Q: The target is a PilZ domain-containing protein: METVDEALNAKLIACWQAALNTDDPEESQRWVEMAEWLSHRGDIPMPPPEPATSRRRVSDERRRFPRVPVRSPALLALEGRVLRGETLNLSRTGACFMFTDQNDLGEGETGSFTVQGWLEDRPALVLAVEPGMLRLRFADR

The starting antibody Fv, numbered sequentially along each chain, is: VH: QVQLVQSGAEVKKPGASVKVSCKAFGYTFKSSFIHWVRQAPGQGLEWVGWIIGGSGLTNYAQKFQGRVTMTRDTSISTAYMELSRLRSDDTAVYYCARFDFDLDVLDIWGQGTMVTVSS VL: DIQMTQSPSSVSASVGDRVTIACRASESIYNNLNWYQQRPGKAPQLLIYAASNLHSGVPSRFSGSGSGTDFTLTINSLQPEDFATYYCQQSDKLPYTFGGGTKLEIK

Every structure and outcome here is computed, not measured.

In the first trial, does heavy-chain Asp104Pro/light-chain Asp92Tyr improve predicted binding?

A: No, it makes predicted binding worse. Heavy-chain Asp104 forms salt bridges with target Arg64, Arg137 and Arg141, and light-chain Asp92 also pairs with Arg141. The variant cannot be placed reliably on the target. Losing these charges is a plausible cause, though the two changes cannot be separated here.

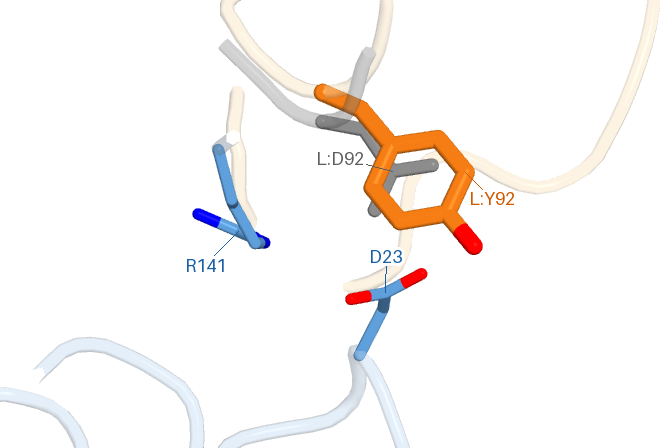
Light-chain Asp92Tyr, overlaid on the earlier pose, with the old side chain gray, the new one orange and target Asp23 and Arg141 blue. Throughout, dashed lines are the polar contacts of just the one model drawn; the text goes by what most predictions agree on, which may be fewer bonds.

Q: What does heavy-chain Thr28Asn/Phe101Lys do to modelled binding strength?

A: It rises greatly in the model, and this variant becomes the incumbent. Heavy-chain Asn28 hydrogen-bonds to target Glu107, which threonine only grazes. Heavy-chain Lys101 keeps phenylalanine's contacts, resting against target Leu127 and Arg137 with a backbone hydrogen bond to the latter. Elsewhere, heavy-chain Phe33 gains contact with target Arg137, while heavy-chain Asp102 loses its salt bridge to target Arg62. The new hydrogen bond may help, but neither change can take sole credit.

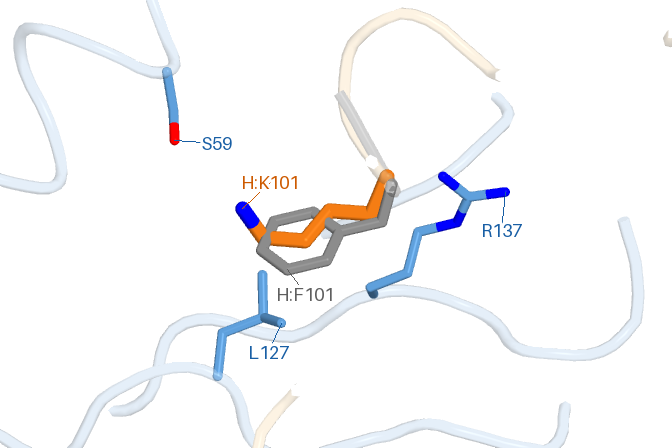
Heavy-chain Phe101Lys beside target Ser59, Leu127 and Arg137.

Q: Can heavy-chain Ser31Val be expected to out-bind the incumbent?

A: Yes, it is predicted to, and it is carried forward. Serine lies against target Leu127, whereas valine meets both Leu127 and Glu107. The small branched side chain probably fills this spot better, even though heavy-chain Phe33 gives up its contact with target Arg137.

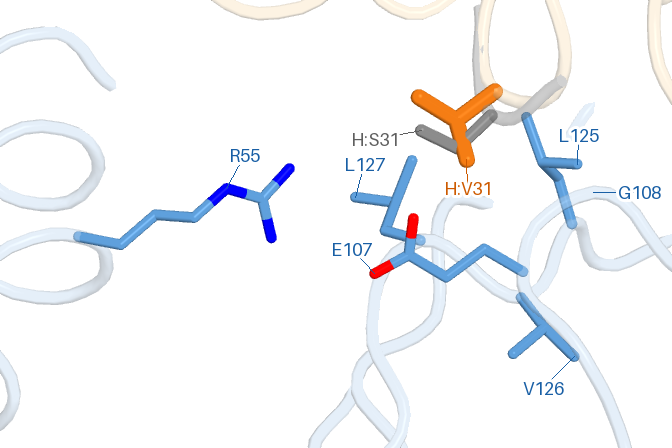
Heavy-chain Ser31Val among target Glu107, Gly108, Leu125 and Leu127.

Q: Does heavy-chain Val31Arg/Leu57Asp make the binder less effective?

A: Yes, it is predicted to be far less effective, with no dependable placement. The pair removes valine's fit against target Glu107 and Leu127, and leucine's against target Thr110. Charged groups may suit these close contacts poorly, but either change could be responsible.

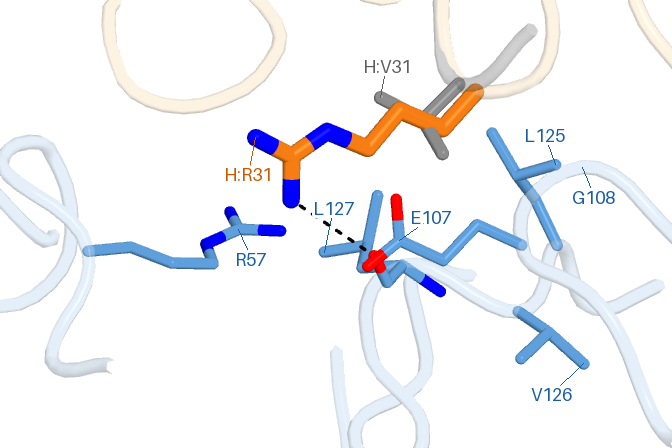
Heavy-chain Val31Arg with target Arg57, Glu107 and Leu127.

Q: Does light-chain Asp92Thr push predicted affinity up or down?

A: Sharply down, in the prediction. The aspartate sits near target Asp23, so removing a like charge might look helpful. Instead the binder adopts a different pose, with the threonine's backbone hydrogen-bonded to that of target Glu6 and Ala7. The local contacts do not explain the shift.

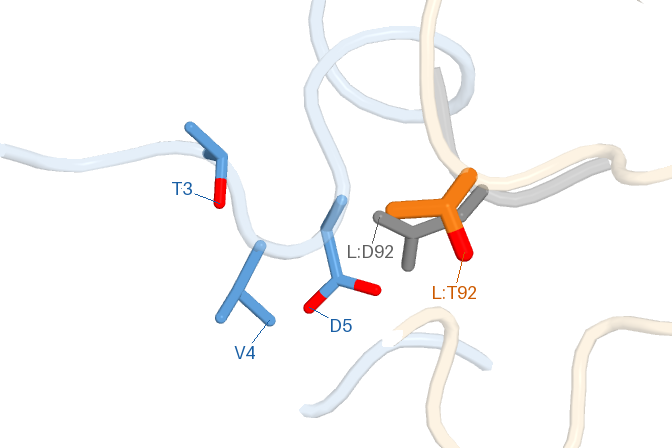
Light-chain Asp92Thr, with the earlier binder overlaid on the variant's pose, near target Thr3, Val4 and Asp5.

Q: Does light-chain Asp92Tyr on its own improve binding in the model?

A: No, modelled binding worsens. Tyrosine rests against target Asp23, replacing an apparent repulsion, so again the contacts give no clear reason. Aspartate may suit the wider, arginine-rich surroundings, since it pairs with target Arg141 in the starting design.

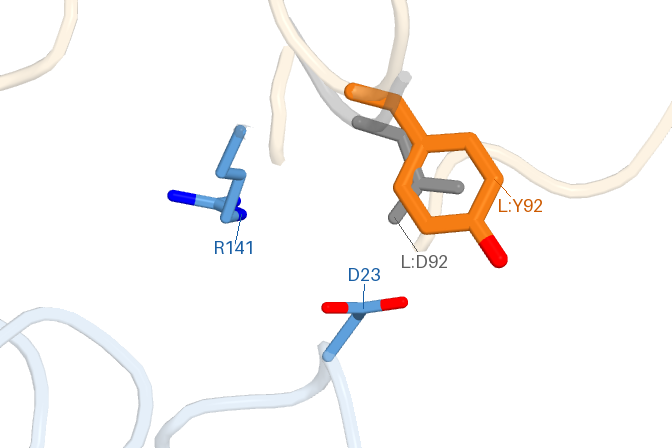
Light-chain Asp92Tyr beside target Asp23 and Arg141.

Q: What is the impact of heavy-chain Lys101His?

A: Predicted binding strength is essentially unaffected, and lysine stays. Both residues lie against target Leu127 and Arg137 and make the backbone hydrogen bond to Arg137. That bond needs no particular side chain, which may explain the tolerance.

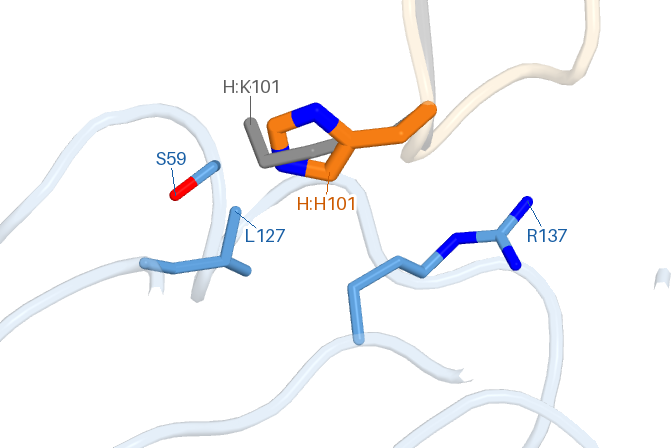
Heavy-chain Lys101His with target Ser59, Leu127 and Arg137.

Q: Can the heavy-chain Asp102Tyr variant beat the incumbent?

A: No, its predicted binding falls short. In the incumbent, the aspartate presses against target Arg62 and once again forms a salt bridge with it. Tyrosine only brushes target Val58, Arg62, Arg63, Arg64 and Leu127. Glancing contacts seem a poor exchange for a well-placed charge pair.

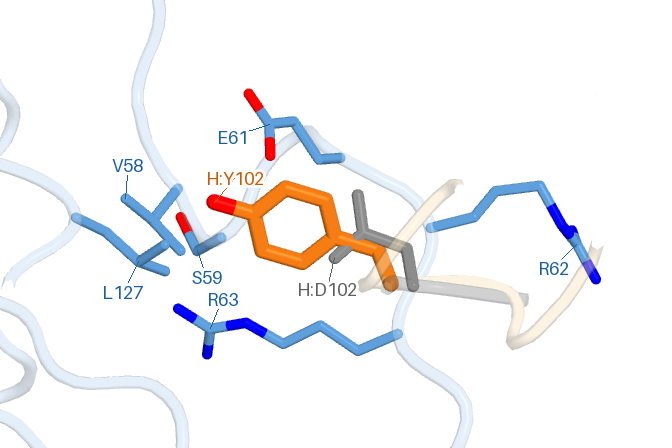
Heavy-chain Asp102Tyr among target Val58, Arg62, Arg63 and Leu127.

Q: Does light-chain Asn32His render the binder less effective?

A: Yes, it is expected to bind less well. Asparagine hydrogen-bonds to target Arg64 and to the backbone of target Asp23. Histidine keeps the Arg64 bond and adds packing against target Pro25, Arg64 and Phe65, but loses the backbone bond, which may be worth more than the added surface.

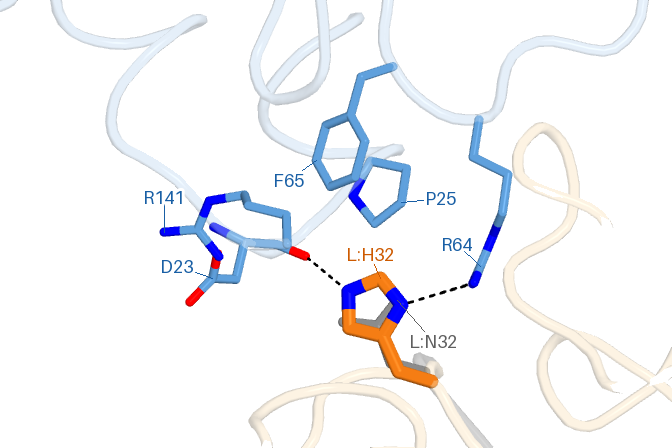
Light-chain Asn32His with target Asp23, Pro25, Arg64 and Phe65.

Q: Which way does heavy-chain Phe33Glu move computed affinity?

A: Far down, by the prediction, and no trustworthy pose emerges. The phenylalanine ring lies on target Leu125 and Ala139. This nonpolar patch offers a carboxylate little in return for shedding its water, which probably accounts for the drop.

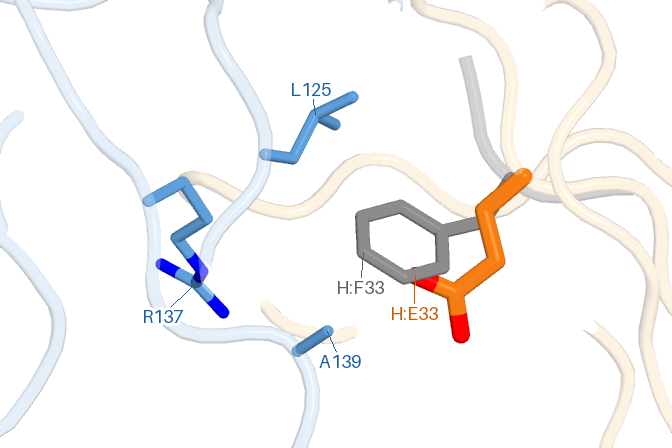
Heavy-chain Phe33Glu beside target Leu125, Arg137 and Ala139.

Q: Does heavy-chain Phe99Gln/light-chain Tyr30Lys improve predicted binding?

A: No, it makes predicted binding much worse and leaves the pose uncertain. Heavy-chain Phe99 only skims target Arg137, while light-chain Tyr30 lies against target Asp23 and Asp24. Lysine might seem a good partner for those acids, but losing either ring could cost packing or loop support. The trial cannot say which matters.

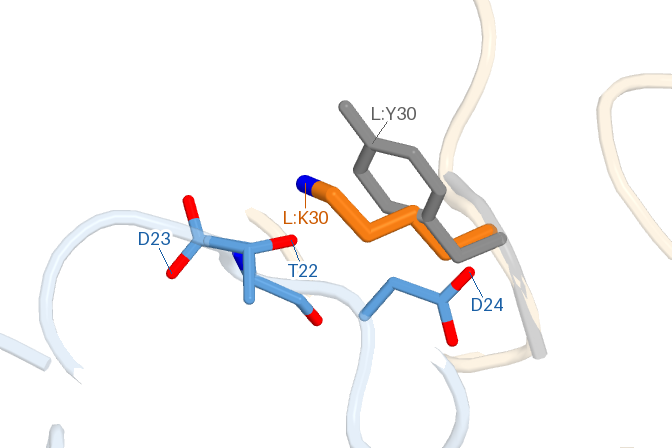
Light-chain Tyr30Lys, overlaid on the earlier pose, near target Thr22, Asp23 and Asp24.

Q: How does heavy-chain Asp104Glu affect modelled binding strength?

A: It is predicted to increase, making this the new incumbent. Glutamate keeps the salt bridges to target Arg64, Arg137 and Arg141, and now also packs against Arg64 and Arg141. Its extra methylene probably lets the same charge settle more snugly among the arginines.

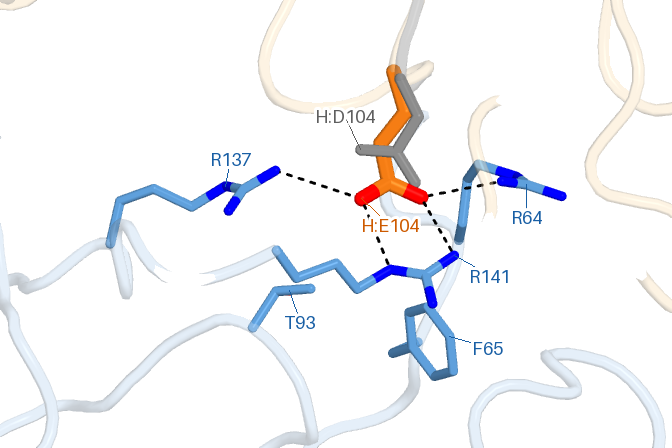
Heavy-chain Asp104Glu among target Arg64, Arg137 and Arg141.

Q: Can heavy-chain Asp102Lys/light-chain Asn32Glu out-bind the incumbent in the model?

A: No, it is predicted to fall far short, without a reliable pose. In the incumbent, heavy-chain Asp102 pairs with target Arg62 and hydrogen-bonds to target Ser59. Light-chain Asn32 bonds to target Arg64, Arg141 and the Asp23 backbone. Lysine would bring positive charge toward Arg62, and glutamate negative charge toward Asp23, so either or both may hurt.

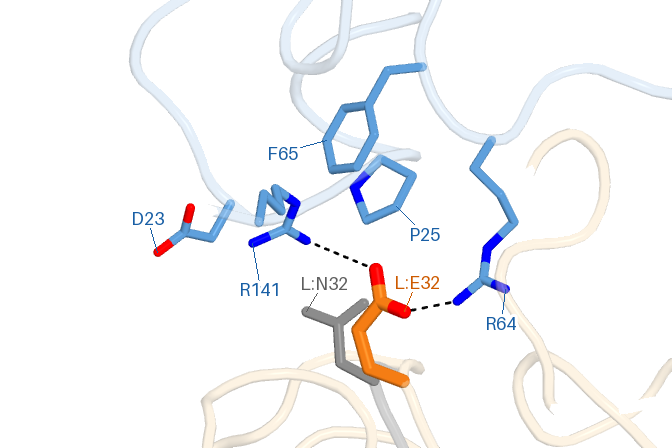
Light-chain Asn32Glu with target Asp23, Arg64 and Arg141.

Q: Does heavy-chain Asp102Trp leave the binder less effective?

A: Yes, predicted binding is far weaker, and the model finds no convincing placement. Tryptophan cannot reproduce the salt bridge to target Arg62, and its bulk may disturb the bond to target Ser59. As with tyrosine, a large neutral ring appears ill-suited here.

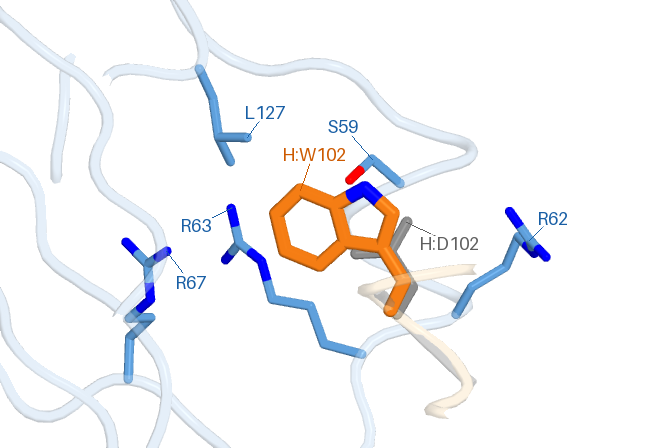
Heavy-chain Asp102Trp, overlaid on the earlier pose, near target Ser59, Arg62 and Arg63.

Q: Would you expect heavy-chain Val31Trp to push affinity up or down?

A: Down, according to the model. Tryptophan keeps valine's contacts with target Glu107 and Leu127, reaches Ala128, and hydrogen-bonds to Glu107 and the Leu127 backbone. Heavy-chain Lys30 also meets target Glu107. However, packing is lost between heavy-chain Ile52 and target Thr110, and between heavy-chain Glu104 and target Arg64. The large ring may gain local contacts at the expense of the overall fit.

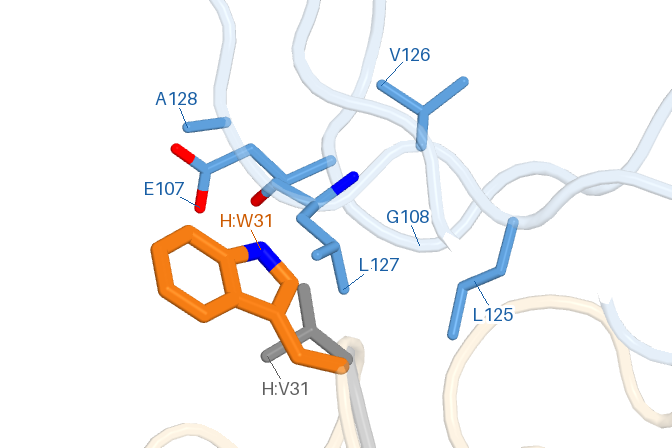
Heavy-chain Val31Trp beside target Glu107, Leu127 and Ala128.

Q: Which design comes out best overall?

A: The one carrying heavy-chain Thr28Asn/Ser31Val/Phe101Lys/Asp104Glu, with the light chain unchanged. It is predicted to bind far better than the start, and its interface is modelled with confidence.

Its sequence is: VH: QVQLVQSGAEVKKPGASVKVSCKAFGYNFKVSFIHWVRQAPGQGLEWVGWIIGGSGLTNYAQKFQGRVTMTRDTSISTAYMELSRLRSDDTAVYYCARFDKDLEVLDIWGQGTMVTVSS VL: DIQMTQSPSSVSASVGDRVTIACRASESIYNNLNWYQQRPGKAPQLLIYAASNLHSGVPSRFSGSGSGTDFTLTINSLQPEDFATYYCQQSDKLPYTFGGGTKLEIK

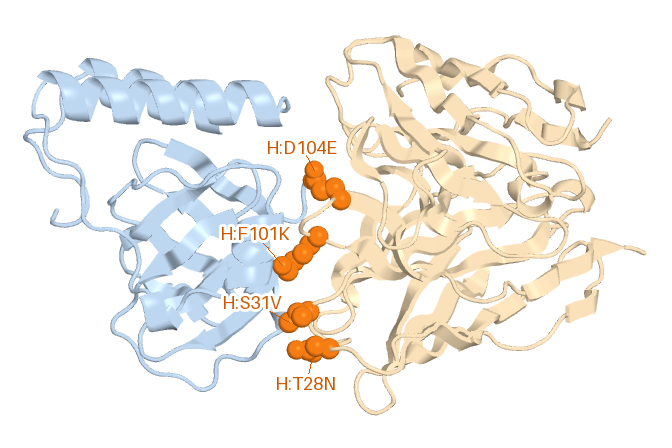
The final complex, with the target pale blue, the binder pale orange and the side chains that differ from the start as orange spheres.

Q: What does this target want from a binder?

A: The predictions favor acids facing its arginines: heavy-chain Asp100 and Asp102 at target Arg62, and glutamate over aspartate at heavy-chain 104, among target Arg64, Arg137 and Arg141.

Along the target's strands, they favor nonpolar packing. Heavy-chain Phe33 covers target Leu125 and the nearby Ala139, and a compact valine at heavy-chain 31 outperforms serine and tryptophan. Heavy-chain Trp50, Ile52 and Leu57 extend this surface, and heavy-chain Ser55 hydrogen-bonds to target Gly108 and Thr110, though none of these is varied alone. Heavy-chain Asn28 and Lys101 are favored as a pair, with histidine serving about equally at 101.

On the light chain, the predictions favor keeping Asn32 for its hydrogen bonds and Asp92 despite its like-charged neighbor, while Tyr30 supplies packing against target Asp23 and Asp24. They argue against an acid at heavy-chain 33, bulky rings at heavy-chain 31 or 102, and trading a salt bridge or backbone hydrogen bond merely for more contact.